The target is Stress response regulator protein 1 from Aspergillus.

Target sequence: MHILIVAHSEIDRHLLRKMCERLGCTVSTVDHGPRALDFLSNPCQRPDLILIDVVDPIMSGPQVTHILRTQPPFTTDAKLQNTPIIGLLEWPGTRGLSEDQRFGFSDFISKPARISHLRSQLRFWARKEIIPPAGLHGQPDILMRLRRGHRGPRSRI

Starting nanobody, numbered sequentially along the chain: QVQLVESGGGLVQAGGSLRLSCVVSGSISSFYLMGWYRQAPGKQRELVAAIFSDGFTYYVDSVKGRFTISKDNAKKTVYLQMNSLKPEDTADYFCNLVDLYRNLPGVWGQGTQVTVSS

In silico complex, binder last:
């Protein structure tokens, strides 16, 4: 499972990379939104999940996410449109994201991320890839509710 | 229960050195972050330096080249060597531990005062 980490802080990039690697993931990191957009403009660069800082001095996580969900060429890439985007919140008590700022995110994790919370997110979203290909009738409707924009596991926020 | 005890603060002239120690008591995992923070009067507490369980270190720009964070796993101690101290380094210095494996709140020490006279 390949994870893209978009985080301004060098220490956050290091910690998140080590957590993902400890959970058996491969990791790419970039240090701000424009570099994330550049990385994802290459159709050969398709992570299975994106972790992105909500607050960033160059380009906010909501701005990056909105671009990925609404702007060409990203909108023509079905794999990218179905890629979960998890927002990283600076601390408990957050600035209170509006509905517009939450657009396109799959879920959120508060910093500092703990390995248990990250594991839950990775397990929840990985199930979309475990589903057998079309060709068997009766794909469960519950799996359609795990599309991007739904909340993650209810026991973890 | 994890507890942190800082020591090594004091009064020093500008250009001087101090070594802060943070002793960890209790059980911690092998996957953690420890850091030194400081708070000057009327200011927010800010990160100064951090050390990850794997030895990765981080410093804010204002202390790079002057301060060194290190750890001694056998003594369960994290150090902050502060060289070439400046009056603007005057603050209360706090040690912090976050166990990244366990779902527990981060732990703070009581702090140690560093005063740098001009």
């Amino acid at each position: 499972m390949h994870i893209l980490i978009v985080a301004h802080s060098e220490i956050d990039r290091h910690l998140l990379r080590k957590m993902c690697e400890r959970l058996g993931c491969t990791v790419s990191t970039v240090d701000h939104g424009p570099r994330a957009l550049d990385f994802l403009s290459n159709p050969c660069q398709r992570p299975d999940l994106i972790l992105i800082d909500v607050v960033d001095p160059i380009m906010s996580g909501p701005q990056v996410t909105h671009i990925l969900r609404t702007q060409p060429p990203f909108t023509t890439d079905a794999k990218l449109q179905n890629t979960p985007i998890i927002g990283l919140l600076e601390w408990p008590g957050t600035r209170g994201l509006s509905e517009d700022q939450r657009f396109g995110f799959s879920d959120f994790i508060s910093k500092p991320a703990r390995i248990s919370h990250l594991r839950s997110q990775l397990r929840f979203w990985a199930r979309k890839e475990i589903i057998p290909p079309a060709g068997l009738h009766g794909q469960p409707d519950i799996l359609m509710r795990l599309r991007r924009g739904h909340r993650g596991p209810r026991s973890r926020i | 229960q994890v507890q942190l005890v800082e020591s090594g603060g004091g009064l020093v002239q500008a250009g001087g050195s101090l070594r802060l120690s943070c002793v960890v008591s209790g059980s911690i995992s092998s996957f953690y972050l420890m850091g030194w923070y400081r708070q000057a009067p009327g200011k927010q507490r800010e990160l100064v330096a951090a050390i990850f369980s794997d030895g990765f270190t981080y410093y804010v720009d204002s202390v790079k080249g002057r301060f060194t964070i290190s750890k001694d796993n056998a003594k369960k101690t994290v150090y902050l060597q502060m060289n070439s101290l400046k009056p603007e380094d005057t603050a209360d210095y706090f040690c912090n531990l976050v166990d990244l494996y366990r779902n527990l709140p981060g732990v703070w020490g009581q702090g140690t005062q560093v005063t740098v006279s001009s």

All structures and changes in binding described here are computed predictions, not measurements.

## Position 30

Q: What does p.Ser30Asp do in the binder's CDR1?

A: It is predicted to improve binding and becomes the current lead. Serine only grazes target Arg22, whereas aspartate forms a salt bridge with it, probably explaining the gain. Binder Tyr101 also gains a hydrogen bond to that arginine.

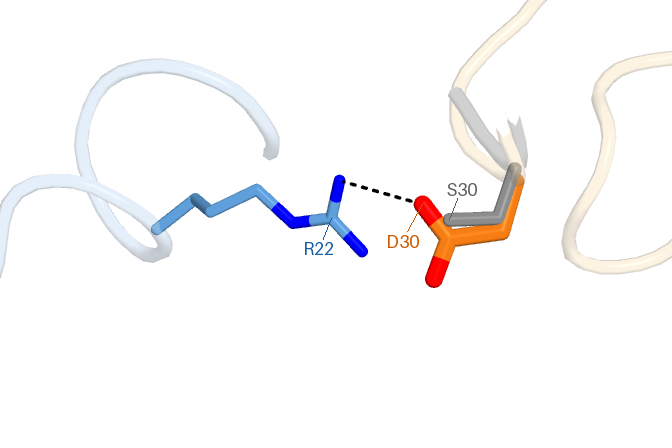
The p.Ser30Asp site beside target Arg22, with the old side chain gray, the new one orange and target residues blue. Only one of the repeated predictions is pictured each time, with dashes for its possible hydrogen bonds; a bond that most other predictions lack is treated as absent in the text.

## Positions 52 and 102

Q: What follows from p.Phe52Trp in CDR2 with p.Arg102Lys in CDR3?

A: The predicted effect is strongly negative, so the lead stays. Binder Phe52 rests against target His14 and Leu15, and binder Arg102 makes a backbone hydrogen bond to target Arg114. The variant cannot be placed reliably. Tryptophan may be too bulky, but either mutation could be responsible.

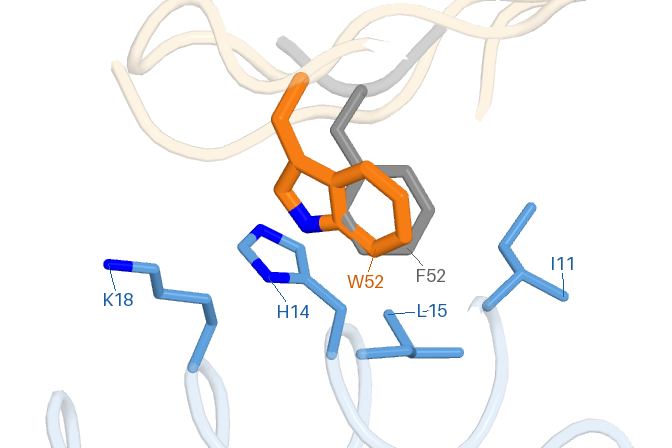
The p.Phe52Trp site with target Ile11, His14, Leu15 and Lys18.

## Positions 101 and 103

Q: How does CDR3 respond to p.Tyr101Asp and p.Asn103Asp?

A: The pair is predicted to improve binding, and both enter the current lead. Tyrosine's hydrogen bond to target Arg22 and its packing on Arg22 and Ile115 give way to a salt bridge with Arg22. At 103, a glancing contact with target Arg114 is replaced by a hydrogen bond to Ser116. Charge complementarity plausibly outweighs the backbone hydrogen bonds lost by binder Leu100 and Arg102.

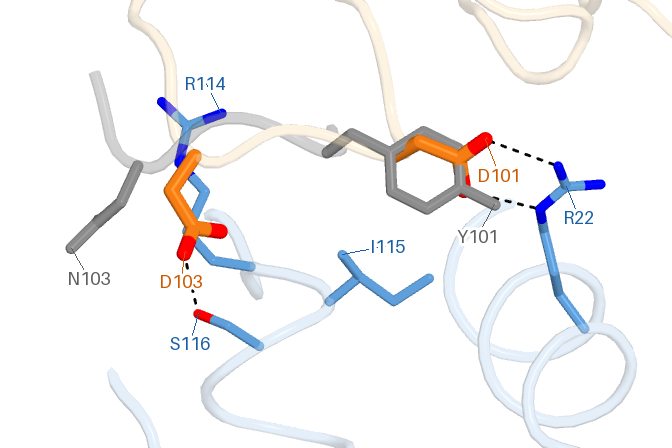
The p.Tyr101Asp and p.Asn103Asp sites with target Arg22, Arg114, Ile115 and Ser116.

## Position 30

Q: What happens with p.Asp30Thr?

A: It is predicted to impair binding and is dropped. Neutral threonine hardly reaches target Arg22, and losing the salt bridge is the likely cost.

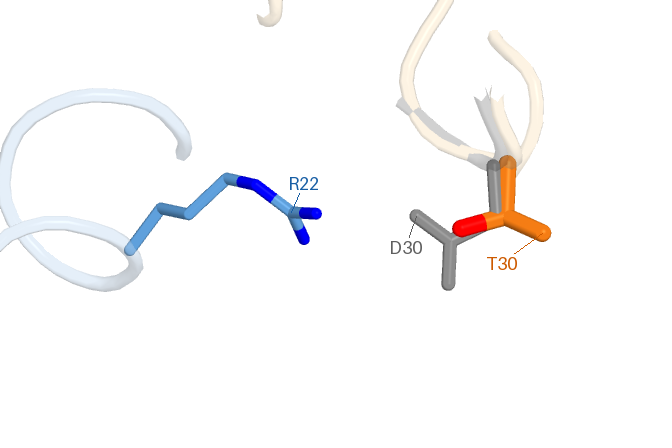
The p.Asp30Thr site beside target Arg22.

## Positions 31 and 33

Q: What about p.Phe31Leu and p.Leu33Met, both in CDR1?

A: The predicted effect is positive, and the current lead takes both. Leu31 keeps phenylalanine's packing on target Lys18 and Arg22 but gives up Met19. Met33 brushes target Ile11, where leucine has no stable contact. Binder Asp54 now packs against target Lys18, while binder Phe52 leaves Ile11. These shifts neither clearly explain the gain nor single out one mutation.

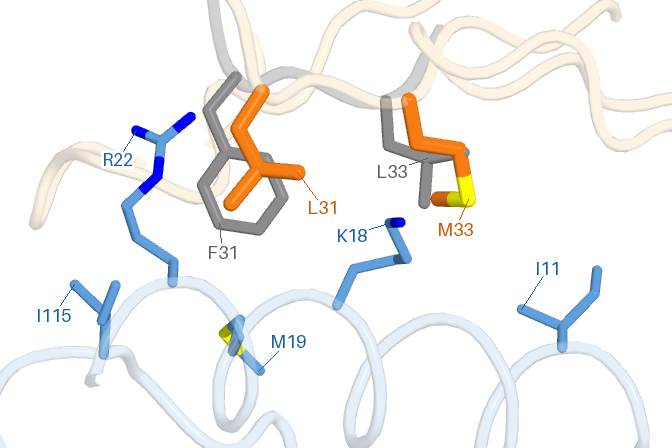
The p.Phe31Leu and p.Leu33Met sites with target Ile11, Lys18, Met19, Arg22 and Ile115.

## Positions 100 and 103

Q: How do p.Leu100Ile and p.Asp103Arg fare in CDR3?

A: They are predicted to impair binding severely, and neither is kept. Isoleucine retains leucine's contacts with target Leu15 and Met19. In the lead, binder Asp103 packs on target Arg114 and Ser116 and hydrogen-bonds to Ser116's side chain and backbone. Arginine loses all of this, perhaps repelled by Arg114, making it the likelier cause.

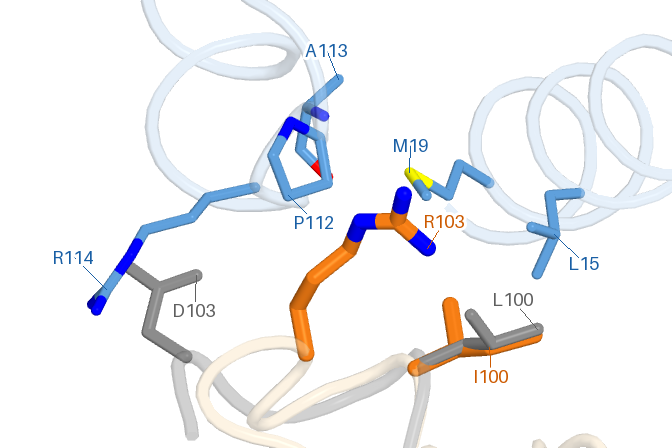
The p.Leu100Ile and p.Asp103Arg sites, with the old binder overlaid on the new pose, near target Leu15, Met19 and Arg114.

## Positions 58 and 101

Q: What comes of p.Tyr58Asp in CDR2 with p.Asp101Ser in CDR3?

A: Predicted binding is essentially unchanged, and the lead stands. Tyrosine packs on target Glu10 and Ile11; aspartate keeps Ile11 but puts like charge near Glu10. Ser101 gives up the salt bridge, only skimming target Arg22 and Ile115. Binder Phe52 regains target Ile11, but the contacts do not really explain why these changes cost so little.

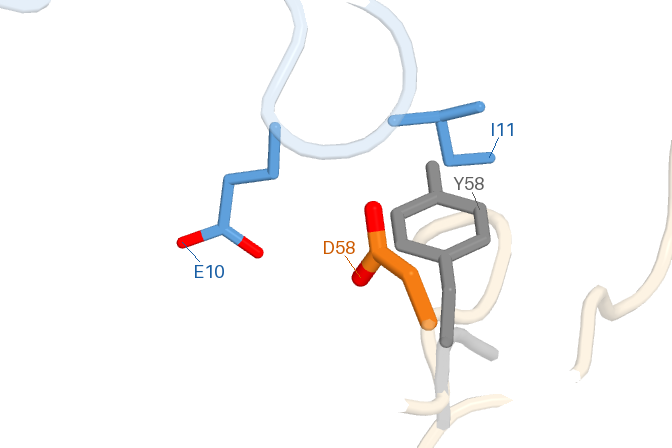
The p.Tyr58Asp site with target Glu10 and Ile11.

## Position 30

Q: What is the effect of p.Asp30Tyr?

A: A large negative effect is predicted, so aspartate stays. Tyrosine lies against target Arg22 without a salt bridge, suggesting that packing cannot replace charge here. Binder Leu100 also loses its packing on target Met19, as does binder Asp101 on Arg22.

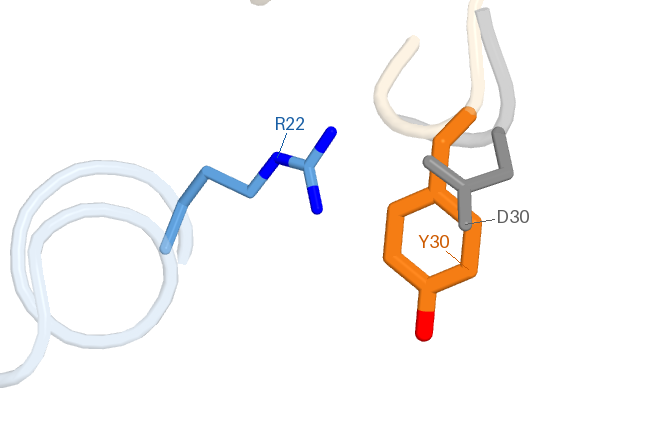
The p.Asp30Tyr site beside target Arg22.

## Positions 30 and 56

Q: Suppose p.Asp30Glu is combined with p.Phe56Trp in CDR2?

A: This variant is predicted to impair binding and is set aside. Glutamate preserves the salt bridge to target Arg22, and tryptophan adds target Ile11 to phenylalanine's contacts with Glu10 and His14. Binder Asp101 stops packing on Arg22, but the contacts give no clear cause.

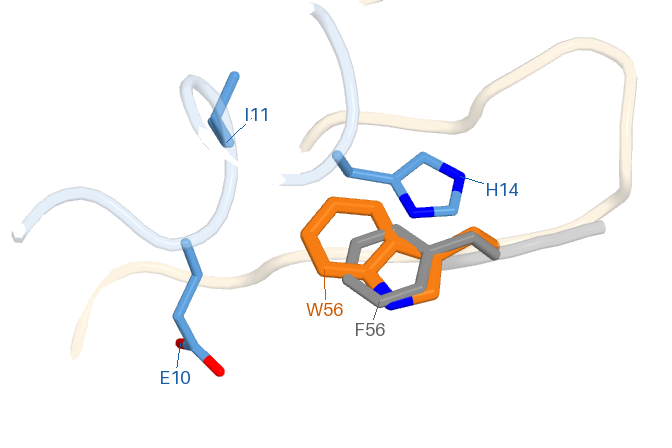
The p.Phe56Trp site with target Glu10, Ile11 and His14.

## Positions 52 and 103

Q: Where do p.Phe52Leu and p.Asp103Glu take the design?

A: The predicted effect is sharply negative, and the lead is retained. Leu52 still touches target His14 and Leu15. Glu103 hydrogen-bonds to target Ser116 but loses its backbone and the packing on Arg114, so the longer acid may fit poorly. Binder Leu100 and Arg102 recover their backbone hydrogen bonds, while packing on target Lys18 and Glu10 diminishes. The two mutations' shares are unknown.

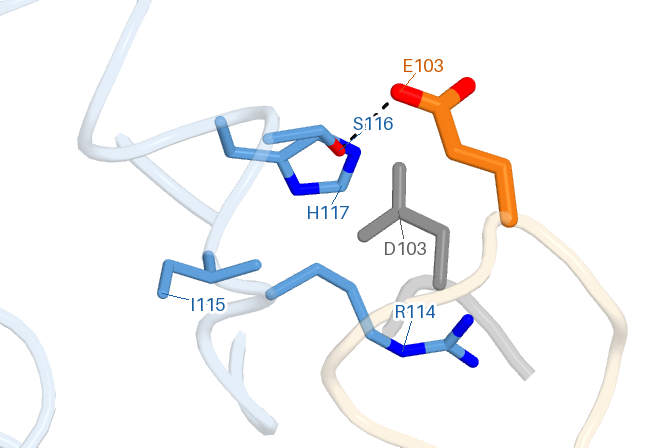
The p.Asp103Glu site with target Arg114, Ile115, Ser116 and His117.

## Position 103

Q: What does p.Asp103Asn do alone?

A: It is predicted to impair binding greatly, so Asp103 remains. Asparagine keeps a hydrogen bond to target Ser116 but loses the one to its backbone, along with the packing on Arg114. Because the two side chains are similar in size, the carboxylate seems to matter: it is charged and accepts hydrogen bonds at both oxygens.

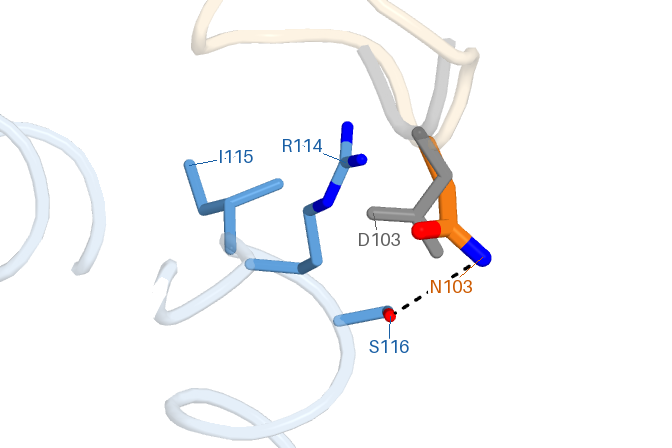
The p.Asp103Asn site with target Arg114, Ile115 and Ser116.

## Positions 30 and 100

Q: How does the binder take p.Asp30Leu with p.Leu100Val?

A: The predicted effect is heavily negative, and both are discarded. Leu30 loses the salt bridge to target Arg22 and finds no lasting contact. The shorter Val100 keeps target Met19 but no longer reaches Leu15. Either loss could contribute.

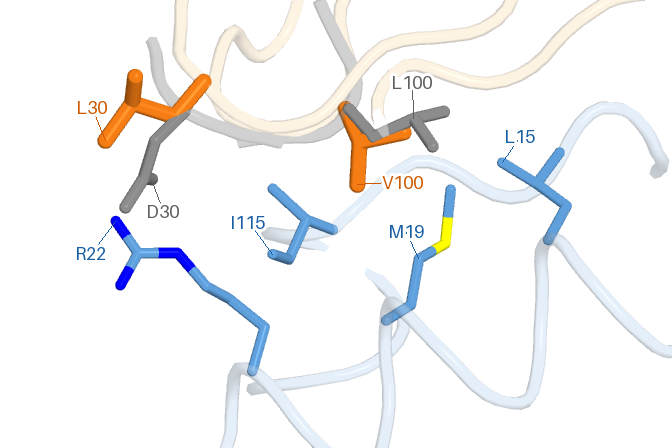
The p.Asp30Leu and p.Leu100Val sites with target Leu15, Met19, Arg22 and Ile115.

## Positions 31 and 103

Q: What results from p.Leu31Ile together with p.Asp103Asn?

A: The pair is predicted to impair binding badly, leaving the lead in place. No dependable pose shows what becomes of binder Leu31's contacts with target Lys18 and Arg22, or Asp103's with Arg114 and Ser116. Since p.Asp103Asn is costly alone, little can be inferred about isoleucine.

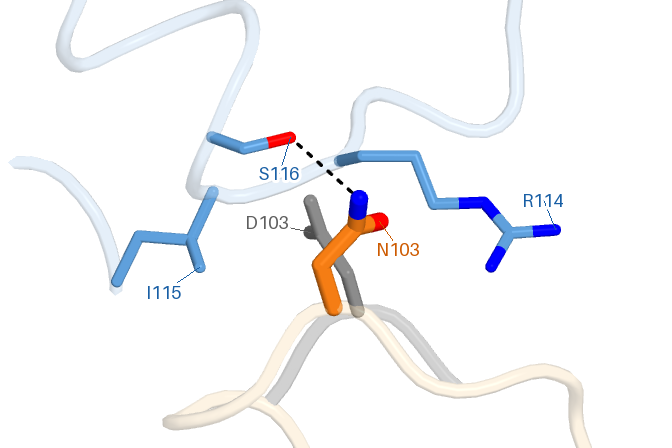
The p.Asp103Asn site with target Arg114, Ile115 and Ser116.

## Position 31

Q: How does p.Leu31Trp compare with the current lead?

A: Its predicted effect is strongly negative, so leucine stays. Tryptophan adds target Met19 and Ile115 to the contacts with Lys18 and Arg22. However, binder Asp54, Leu100 and Asp101 lose their packing on target Lys18, Met19 and Arg22, respectively. The large ring probably crowds its neighbors.

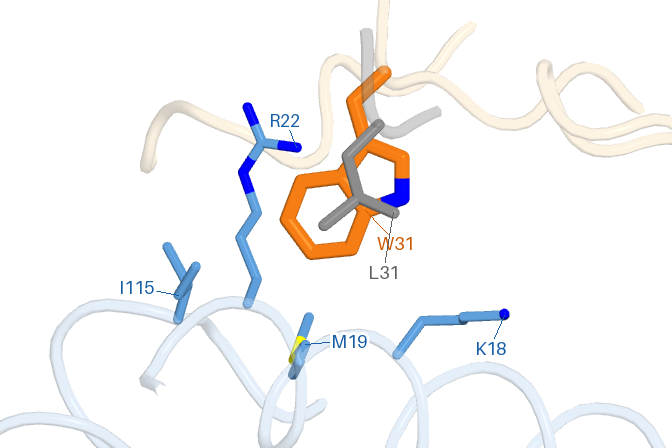
The p.Leu31Trp site with target Lys18, Met19, Arg22 and Ile115.

## Position 100

Q: And what of p.Leu100Trp?

A: It is predicted to impair binding substantially and is not adopted. Tryptophan touches target Leu15 and Met19, as leucine does. Yet binder Leu31 and Asp101 lose packing on target Lys18 and Arg22, and binder Asp103 loses its bond to the target's Ser116 backbone. The extra bulk may unsettle the surrounding interface.

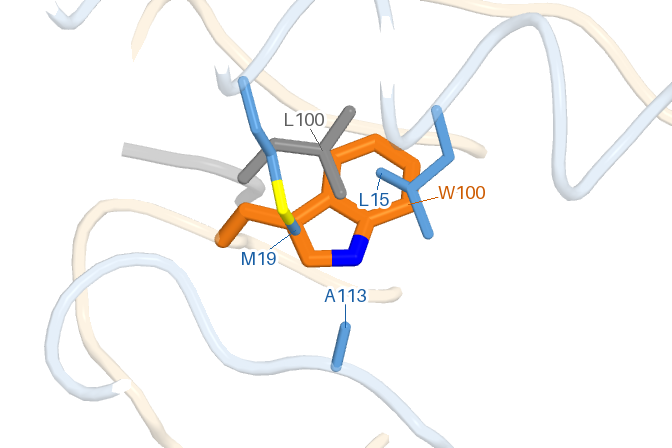
The p.Leu100Trp site with target Leu15, Met19 and Ala113.

## Positions 101 and 103

Q: What happens when p.Asp101Arg accompanies p.Asp103Asn?

A: The predicted effect is severely negative, and the lead keeps both aspartates. They engage target Arg22, Arg114 and Ser116, whereas the variant has no trustworthy pose. Arginine could be repelled by Arg22, but p.Asp103Asn alone might account for the result.

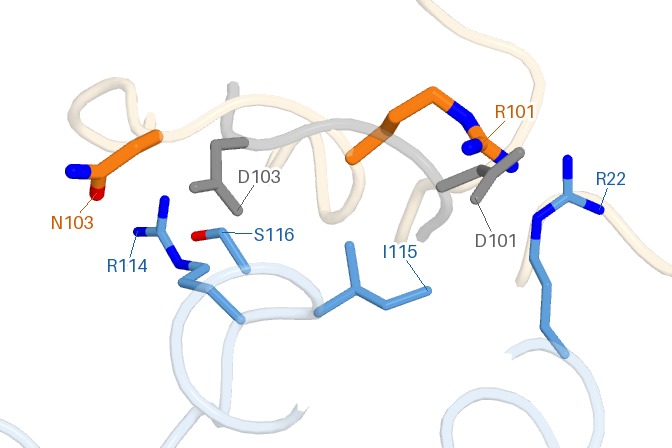
The p.Asp101Arg and p.Asp103Asn sites with target Arg22, Arg114, Ile115 and Ser116.

## Positions 30 and 100

Q: How does p.Asp30Glu fare alongside p.Leu100Ala?

A: Together they are predicted to impair binding greatly, and neither is carried forward. Glu30 maintains the salt bridge to target Arg22, while Ala100 keeps Met19 but loses Leu15. Binder Leu31 trades target Arg22 for Met19. Alanine may underfill this hydrophobic site, though its effect is not isolated.

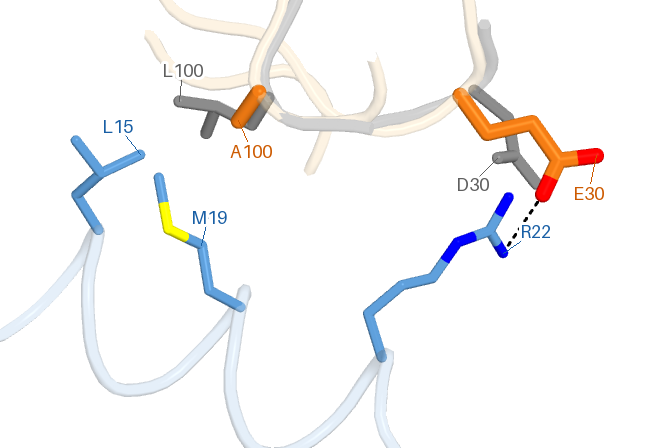
The p.Asp30Glu and p.Leu100Ala sites with target Leu15, Met19 and Arg22.

## What the target wants

The best design carries p.Ser30Asp, p.Phe31Leu, p.Leu33Met, p.Tyr101Asp and p.Asn103Asp. It has a confidently modelled interface and is predicted to bind far better than the starting nanobody.

Final sequence: QVQLVESGGGLVQAGGSLRLSCVVSGSISDLYMMGWYRQAPGKQRELVAAIFSDGFTYYVDSVKGRFTISKDNAKKTVYLQMNSLKPEDTADYFCNLVDLDRDLPGVWGQGTQVTVSS

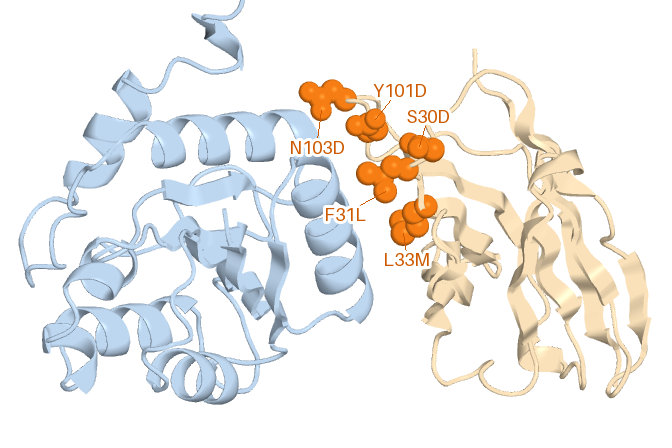
The final complex, with the target pale blue, the binder pale orange and side chains that differ from the start as orange spheres.

The predictions favor short acidic side chains facing the target's basic residues. Binder Asp30 pairs with Arg22 on a target helix, and binder Asp103 sits against the target's loop residue Arg114 while hydrogen-bonding to Ser116. These two have the clearest support. Binder Asp101 also pairs with Arg22 but appears more replaceable. Binder Asp54, never varied, engages target His14 and Lys18.

For packing against the target's helical face, the predictions favor binder Leu31 on Lys18 and Arg22, and binder Leu100 on Leu15 and Met19. The binder's aromatic Phe52, Phe56 and Tyr58 cover target Glu10, Ile11, His14 and Leu15, though none is tested alone.

The predictions argue against removing the charge at binder position 30 or 103, and against tryptophan at 31 or 100. Glutamate at 30 or 103, arginine at 101 or 103, and smaller residues at 100 also look unfavorable, but only in paired mutations.